Substitutions in a minibinder against a cupin domain-containing protein

The target is a cupin domain-containing protein from Pseudomonadota.

Target sequence: MIIRQAQVPPHVNAKPGWGRVDTFRLSDAGALTQFGASLQVLSPGAKASIRHWHEHVDEFLFVVSGEVTVTENDGHHTLVPGDAACWPAGIANGHTVSNRSDAPCSYLIVGTRGLDQSGHYVADPDNPDATNGRADG

Starting binder sequence: MKLRLTIGDSSFIADASNPDYVEIVFQKPGDPRKIIVRVPKSLFLDFLESPQMLNFFELSSDDEPIIEEID

A model of the two together, with the target as the first chain:
Amino acid sequence: MIIRQAQVPPHVNAKPGWGRVDTFRLSDAGALTQFGASLQVLSPGAKASIRHWHEHVDEFLFVVSGEVTVTENDGHHTLVPGDAACWPAGIANGHTVSNRSDAPCSYLIVGTRGLDQSGHYVADPDNPDATNGRADG
Amino acid sequence: MKLRLTIGDSSFIADASNPDYVEIVFQKPGDPRKIIVRVPKSLFLDFLESPQMLNFFELSSDDEPIIEEID
Repeated sequence: MIIRQAQVPPHVNAKPGWGRVDTFRLSDAGALTQFGASLQVLSPGAKASIRHWHEHVDEFLFVVSGEVTVTENDGHHTLVPGDAACWPAGIANGHTVSNRSDAPCSYLIVGTRGLDQSGHYVADPDNPDATNGRADG
Repeated sequence: MKLRLTIGDSSFIADASNPDYVEIVFQKPGDPRKIIVRVPKSLFLDFLESPQMLNFFELSSDDEPIIEEID
């Protein structure tokens, strides 16, 4: 089944302090169930999440356009089109995605959907070791 | 203490019994899979407003949550 991105209405978050994030849920439009795949478009200054990691979800990001800032335990990284980020399930590398540039950026975000999607844990940004399990559990 | 959070057509169970985090459980009607999220209590409101909340739980809207005590 062909999914035309222009025919998928975005889910929009534009709350104060977050900027504007448009999410095109391409996998849902195609009735996929074993993983989610979305195109996200971030306006300048937008943030897609607080820092987090997944106990039971592999997560994959692939940059489509513009400059994407990925923040992990070791700091900020600027990604350009063709670059990717991989977050294996159960690895407490708290991460978030933002647009620190003055132009829109976009990326494909993919997350696995197993029978057990438990263990989504959000890192405290003021404590880089405060990811899930705090004591490396 | 357990709460039910309702946002648009979606409902969540939030358990604040742990002193460090809120555990949020979501299950779509007709889907056997559960989504379980642990959010530090200090970040709970930020999480509820974030694009992550909207997209990780596949919400159709960002309406304000309706909160009901359960148990």

Every structure and binding effect described here is inferred by computation, not observed in an experiment.

1. Arg33Glu/Pro51Tyr changes two parts of the binder. Loop residue Arg33 rests on the target's Gly114 and Leu115, while Pro51, in helix 2, nestles among the target's Asn13, Trp18, Val21 and Ala48. The mutant is a poorer predicted binder than the starting design, which remains the incumbent. It finds no reliable pose, so either the charge reversal or the bulky ring could be responsible.

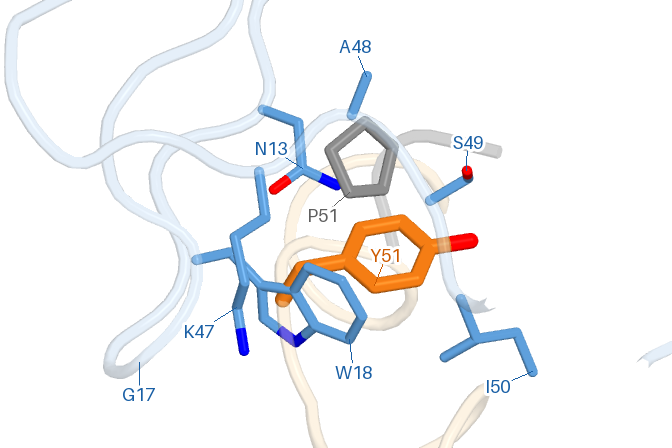
Pro51Tyr overlaid on the earlier pose near target Asn13, Trp18 and Ala48, with the old side chain gray, the new one orange and target residues blue. In every panel, a dashed line is a polar contact in that particular model; the description keeps to bonds found in a majority of the models.

2. Arg33Gln/Phe47Tyr/Pro51Leu alters the same positions plus the binder's Phe47, which lies in helix 1 against target Ile50. This mutant is also a poorer predicted binder and is dropped. Its placement is again uncertain. Both mutants so far remove Arg33 and Pro51, suggesting that at least one matters.

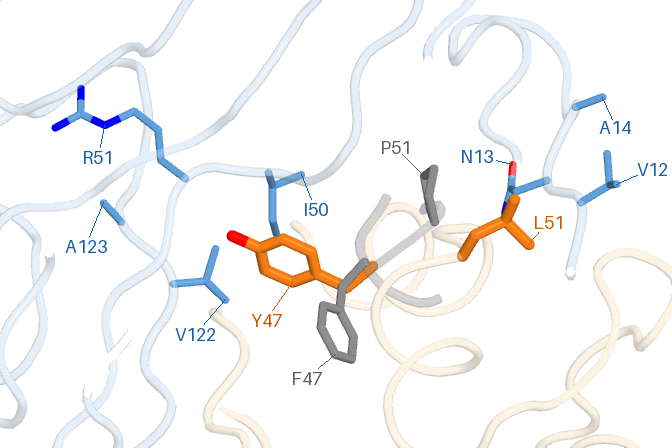
Pro51Leu and Phe47Tyr overlaid on the earlier pose, with target Asn13, Ile50 and Val122.

3. Lys34Arg/Ser61Asp replaces a strand 4 lysine that grazes target Leu115 and Gln117, and a loop serine with no lasting contact. The result is a better predicted binder and becomes the incumbent. Arg34 pairs its backbone with those of Leu115 and Gln117. Asp61 settles against target Asn13, Ala14 and Lys15, hydrogen bonding to each. A short carboxylate plausibly suits this polar stretch beside a lysine, although the two substitutions cannot be credited separately.

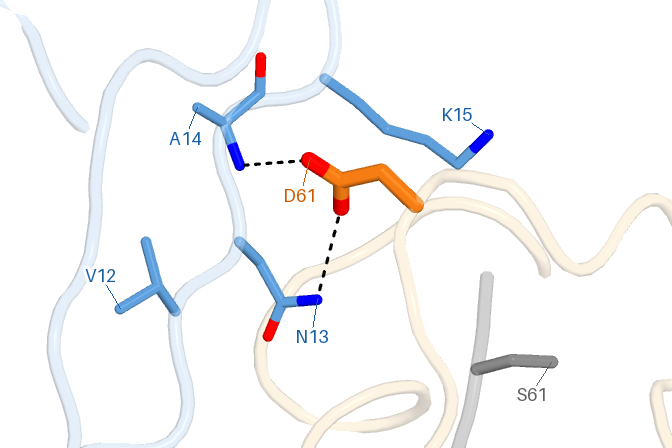
Ser61Asp beside target Asn13, Ala14 and Lys15, with the old binder overlaid on the new pose.

4. In Ile36Thr/Asn55Asp, the binder's Ile36 starts out backbone-bonded to target Gly119, while Asn55 touches target His11 and Thr23 and hydrogen bonds to Arg25. The mutant is a comparable predicted binder, so the incumbent stays. Thr36 adds a backbone bond to Gln117, and Asp55 gains a hydrogen bond to His11 and a salt bridge with Arg25. Losses elsewhere, including the bond from binder Leu59 to target Asn13, may offset these gains.

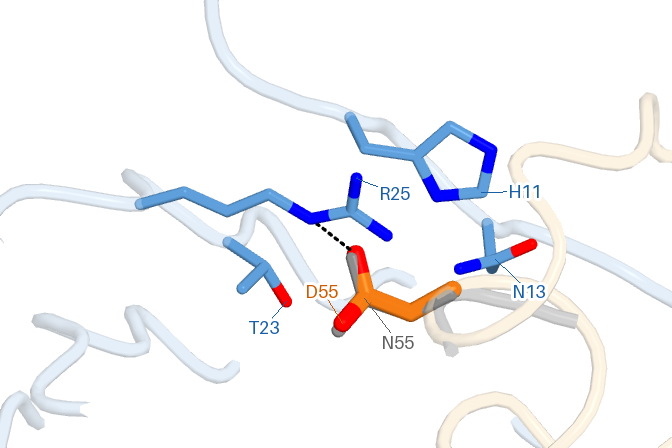
Asn55Asp with target His11, Asn13, Thr23 and Arg25.

5. Glu58Asn removes the charge from a binder loop residue that lies against target Arg25 in a salt bridge. Predicted binding is essentially unchanged, and Glu58 is kept. Asn58 hydrogen bonds to target His11 and Arg25, so neutral polar contacts can apparently stand in for the ion pair.

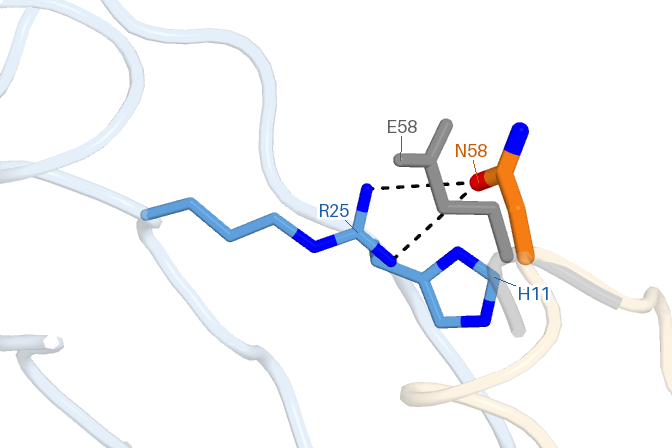
Glu58Asn with target His11 and Arg25.

6. Pro32Val/Val39Glu/Phe47Met/Glu58Leu spans the interface. In the incumbent, Pro32 touches target Leu115, Val39 and Phe47 both lean on target Tyr121, and Glu58 pairs with target Arg25. The mutant is a far poorer predicted binder and is discarded. No dependable pose emerges. Placing a charge in the nonpolar packing around Tyr121 could be costly, as could denying Arg25 a polar partner, but neither is tested alone.

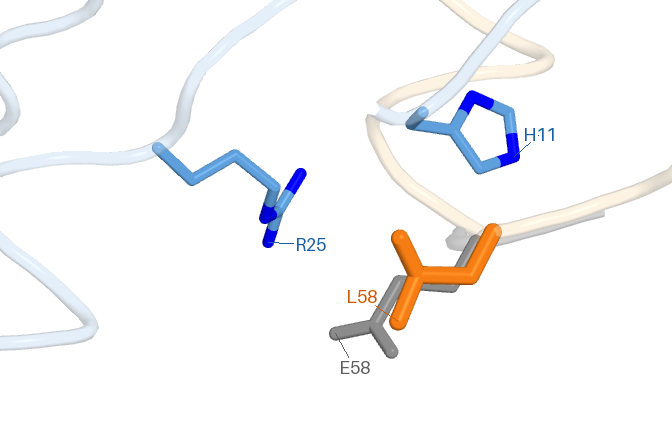
Glu58Leu with target His11 and Arg25.

7. Ile35Phe/Leu54Arg/Leu59Val exchanges three hydrophobic binder residues. Ile35 contacts target Gln117, Leu54 contacts target Asn13 and Lys15, and the Leu59 backbone bonds to target His11 and Asn13. This is a better predicted binder, and it takes over as incumbent. Phe35 stays on Gln117, Val59 keeps only the His11 bond, and Arg54 lies against Lys15 despite their like charges. These contacts do not readily explain the gain. New packing elsewhere may contribute: binder Arg33, Asp46 and Pro51 now meet target Gln117, Trp18 and Asn13, respectively.

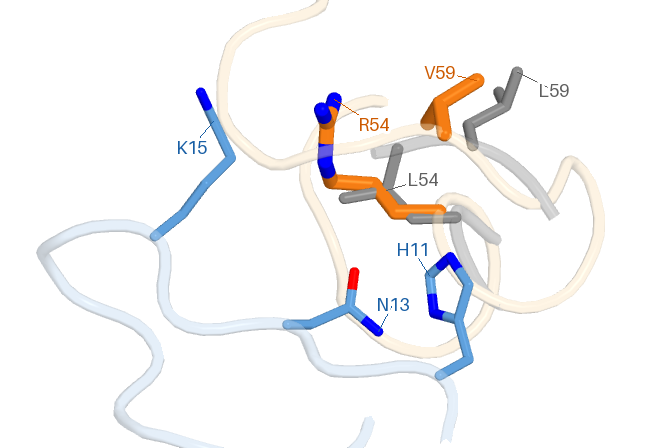
Leu54Arg and Leu59Val with target His11, Asn13 and Lys15.

8. Met53Ile puts a branched side chain in binder helix 2, where methionine only brushes target Tyr121. The mutant is an equivalent predicted binder and is not adopted. Isoleucine makes equally little contact, suggesting a peripheral position, though binder Asp46 slips off target Trp18.

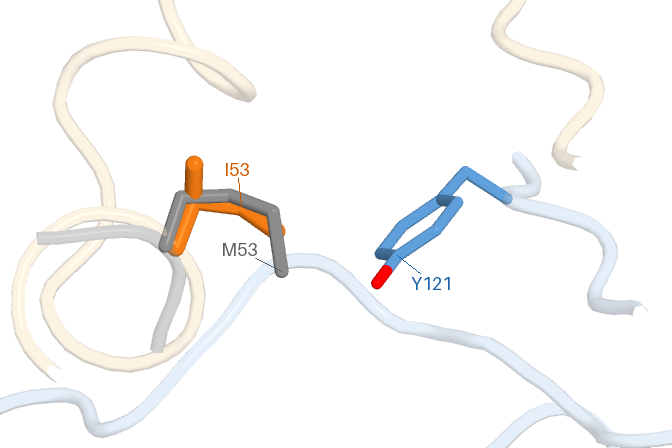
Met53Ile near target Tyr121.

9. Gln52Leu acts on the neighboring binder residue. Gln52 bonds to target Ala48 backbone to backbone, rests on Ser49 and Tyr121, and hydrogen bonds to the target's His52 and Tyr121. This single substitution gives a poorer predicted binder, so glutamine stays. Leucine preserves the backbone bond and packing but cannot bond to His52 or Tyr121. The site therefore seems to need the polar amide as well as its bulk.

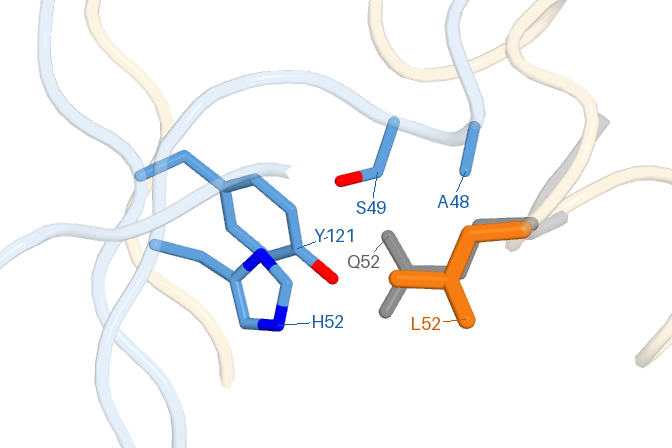
Gln52Leu with target Ala48, Ser49, His52 and Tyr121.

10. Phe56Ala/Asp61Glu trims a binder ring that skims target Arg25 and lengthens the aspartate lying along target Asn13, Ala14 and Lys15. The mutant is a poorer predicted binder and is set aside. Ala56 makes no stable contact, and Glu61 merely touches Ala14, with the hydrogen bonds gone. Since the charge is unchanged, length probably matters at position 61, although removing Phe56 may also hurt.

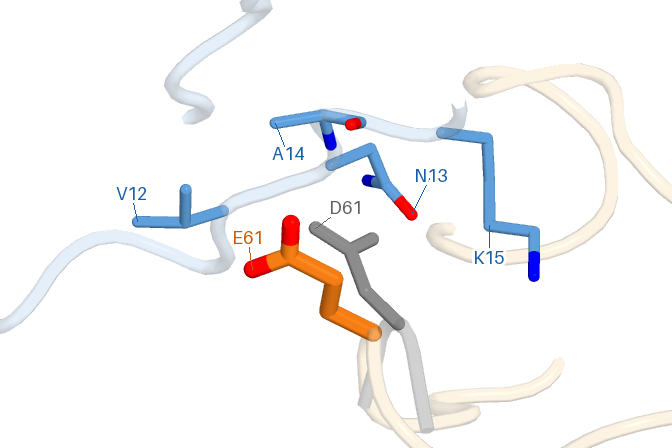
Asp61Glu with target Asn13, Ala14 and Lys15.

11. Ser10His/Ile36Thr/Arg38Lys/Met53Ile mostly concerns the binder's strands. Ser10, in strand 2, has no persistent contact. In strand 4, Ile36 bonds through its backbone to target Gly119, and Arg38 to Gly119 and Tyr121, while Met53 in helix 2 brushes Tyr121. The combination is a better predicted binder, and all four substitutions enter the incumbent. Each new residue behaves like its predecessor, and binder Asp46 leaves target Trp18, so the contacts leave the improvement unexplained.

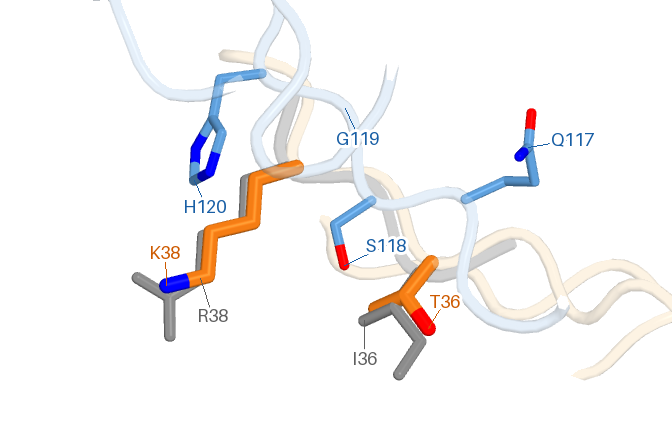
Arg38Lys and Ile36Thr alongside target Gln117, Ser118, Gly119 and His120.

12. Val37His/Pro51Tyr introduces two aromatic rings. Binder Val37 sits on target Gly119 and Tyr121, and Pro51 among target Asn13, Trp18, Val21 and Ala48. A poorer predicted binder results, leaving the incumbent in place. His37 hydrogen bonds to Tyr121, and Tyr51 reaches the backbones of target Lys15 and Gly19. However, binder Gln52 loses its bond to Ala48, and binder Asn55 and Leu43 leave target Thr23 and Ile50. The larger rings probably buy new contacts by displacing established ones.

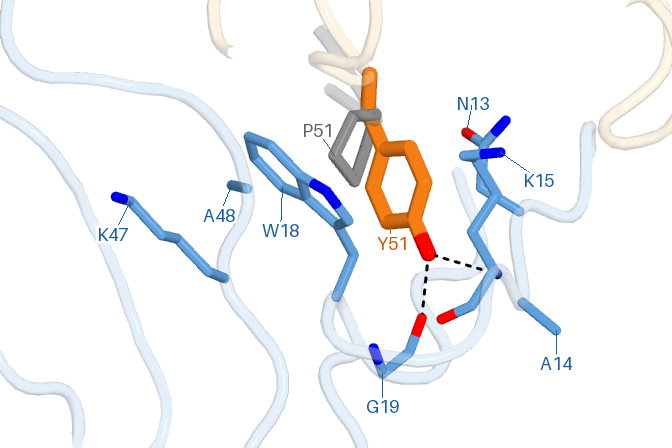
Pro51Tyr with target Asn13, Lys15, Trp18, Gly19 and Ala48.

13. Arg34Lys/Leu43Phe/Glu58Lys alters the binder's Arg34, backbone-paired with target Leu115 and Gln117; Leu43, resting on target Ile50; and Glu58, salt-bridged to target Arg25. The mutant is a poorer predicted binder and is not retained. Lys34 keeps the pairing, but Phe43 moves from Ile50 to target Val122 and Ala123, and Lys58 sets a positive charge against Arg25. Repulsion or the shifted packing could account for the decline.

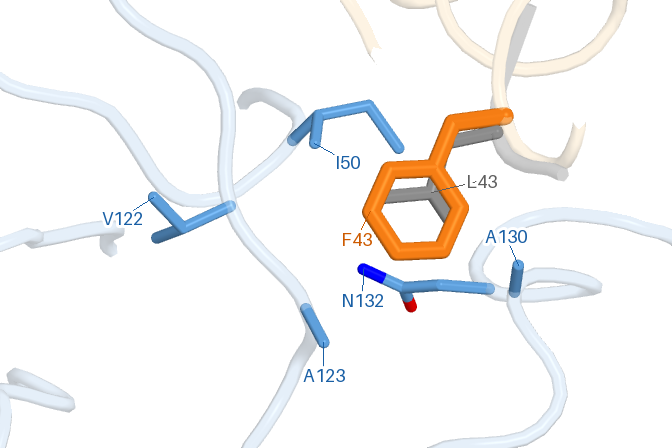
Leu43Phe with target Ile50, Val122 and Ala123.

14. Asp46Gln/Phe56Val replaces a helix 1 aspartate that forms a salt bridge with target Arg134, along with the phenylalanine skimming target Arg25. The incumbent stays, as this is a poorer predicted binder. Gln46 only grazes target Trp18 and Ile50, while Val56 remains marginal. The missing salt bridge is a likely cause, but both mutants that shrink Phe56 fare worse, so that ring may also matter.

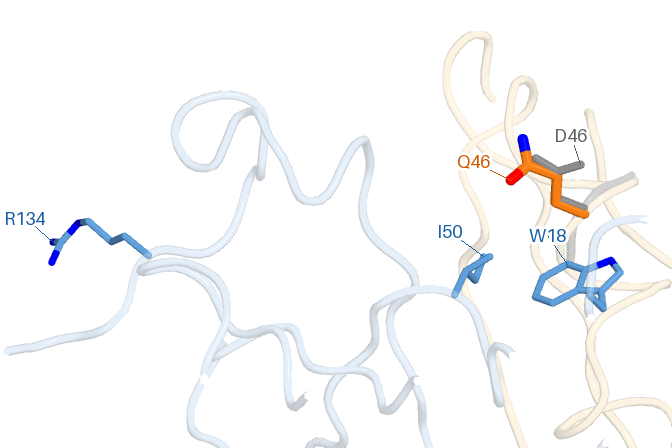
Asp46Gln with target Trp18, Ile50 and Arg134.

15. Arg34Lys/Leu43Pro returns to the binder residue paired with target Leu115 and Gln117 and the loop leucine on target Ile50. This mutant is a poorer predicted binder and is dropped. Both positions keep their contacts, so the cause is unclear. As in mutant 13, which shares Lys34, binder Arg33 shifts from Gln117 toward Leu115, hinting at a change in how this loop sits.

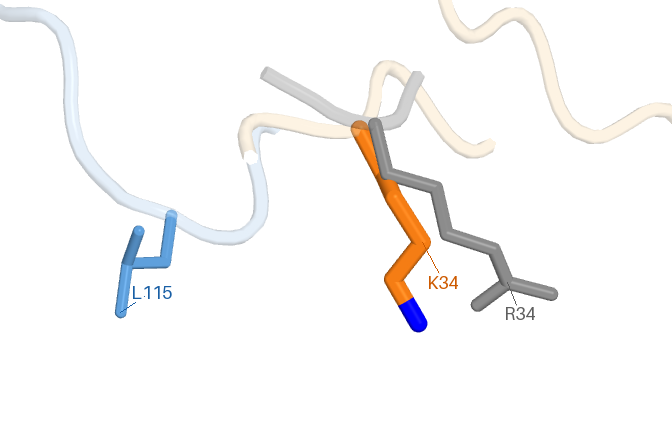
Arg34Lys beside target Leu115.

16. Glu58Asp shortens the binder acid that leans on target Arg25 and pairs with its charge. The mutant is neither a better nor a poorer predicted binder, and Glu58 remains. Aspartate gives up the packing but holds the salt bridge. Together with Glu58Asn, this suggests that the position tolerates different polar partners for Arg25.

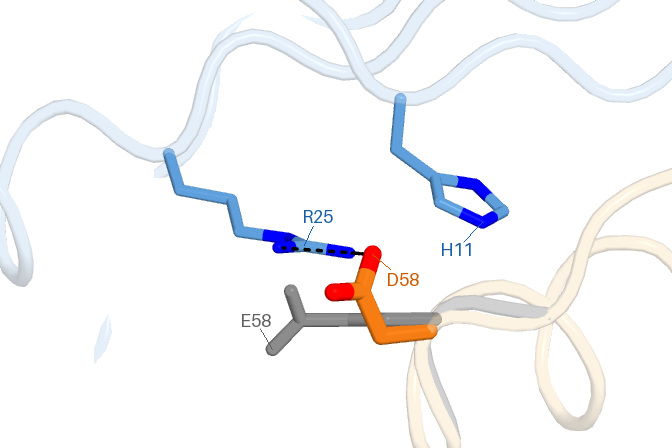
Glu58Asp with target His11 and Arg25.

17. Phe44Leu changes a residue in binder helix 1 that has no sustained contact with the target. The mutant is a better predicted binder and becomes the incumbent. Leu44 makes no lasting contact either, but its neighbors Leu43 and Asp46 now reach target Thr131, and Asp46 regains target Trp18. The effect appears indirect, with the smaller side chain perhaps letting this segment settle closer.

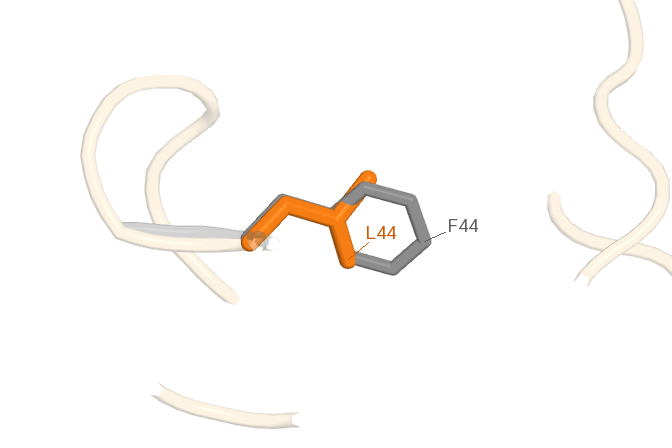
Phe44Leu, with no target residue near enough to be drawn.

18. Gln52Met/Val59Gln replaces the binder glutamine that hydrogen bonds to target His52 and Tyr121, and the valine whose backbone bonds to target His11. It is a far poorer predicted binder and is discarded. Gln59 keeps its backbone bond, but Met52, like leucine before it, offers packing without the side-chain hydrogen bonds. Binder Asp46 also loses its salt bridge with target Arg134, and both it and Leu43 leave target Thr131, which may explain the larger drop.

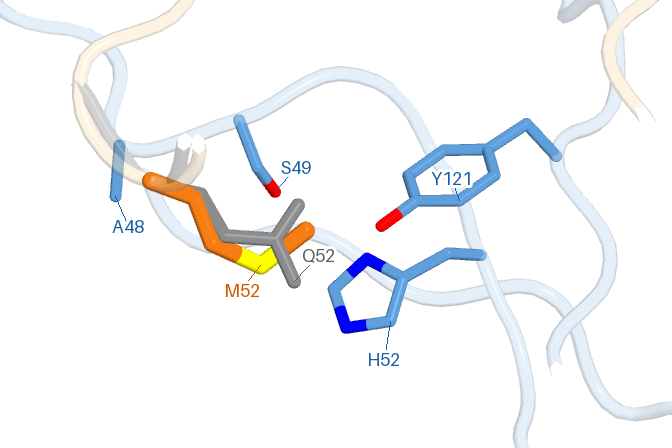
Gln52Met with target Ala48, Ser49, His52 and Tyr121.

19. Val37Leu/Lys38Phe/Leu43Val/Asp46Phe covers two binder patches. Val37 and Lys38 engage target Gly119 and Tyr121. Leu43 touches target Ile50, Ala123 and Thr131, while Asp46 touches target Trp18 and Thr131 and pairs with Arg134. The mutant is a far poorer predicted binder, and the incumbent stands. No trustworthy pose is found. Phenylalanine cannot form the salt bridge, but any of the four substitutions could contribute.

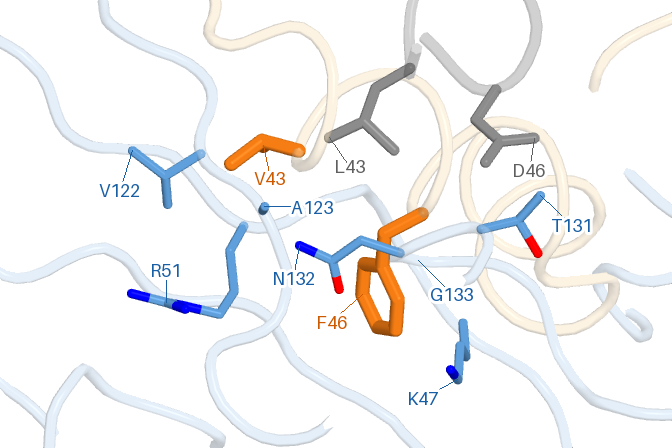
Asp46Phe and Leu43Val overlaid on the earlier pose, with target Val122, Ala123 and Thr131.

The best design overall is mutant 17, a far better predicted binder than the start, with a confidently modelled interface. It carries Ser10His/Lys34Arg/Ile35Phe/Ile36Thr/Arg38Lys/Phe44Leu/Met53Ile/Leu54Arg/Leu59Val/Ser61Asp.

Final binder sequence: MKLRLTIGDHSFIADASNPDYVEIVFQKPGDPRRFTVKVPKSLLLDFLESPQIRNFFEVSDDDEPIIEEID

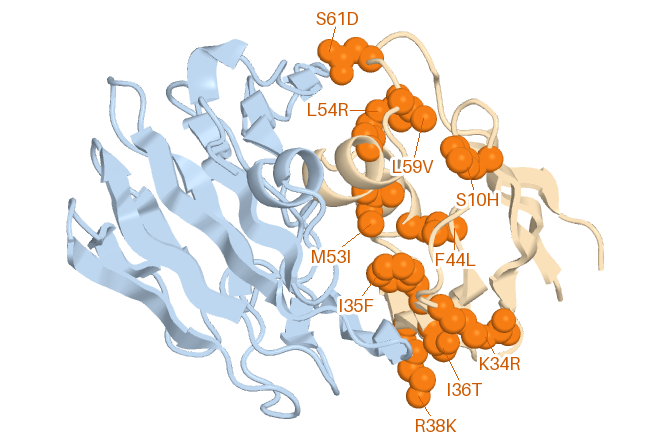
The whole final complex, with the target pale blue, the binder pale orange and side chains that differ from the start as orange spheres.

The predictions favor a binder whose positions 34, 36 and 38 pair their backbone with the target strand from Leu115 to Tyr121, with nonpolar Val37, Val39 and Phe47 against Tyr121. Binder position 52 prefers glutamine, whose amide can bond to target His52 and Tyr121. Compact Pro51 appears to suit the hollow by target Trp18, and leucine at 43 the surface by target Ile50, helped indirectly by leucine at 44. Short acids look best at 46, facing target Arg134, and at 61, along target Asn13 to Lys15. Binder positions 55 and 58 accept an amide or an acid toward target Arg25.

The clearest thing to avoid is a nonpolar residue at binder position 52. With less certainty, since they appear only in combinations, the predictions also disfavor larger side chains at 37 and 51, smaller ones at 56, a longer acid at 61, loss of the charge at 46, and a positive or nonpolar residue at 58.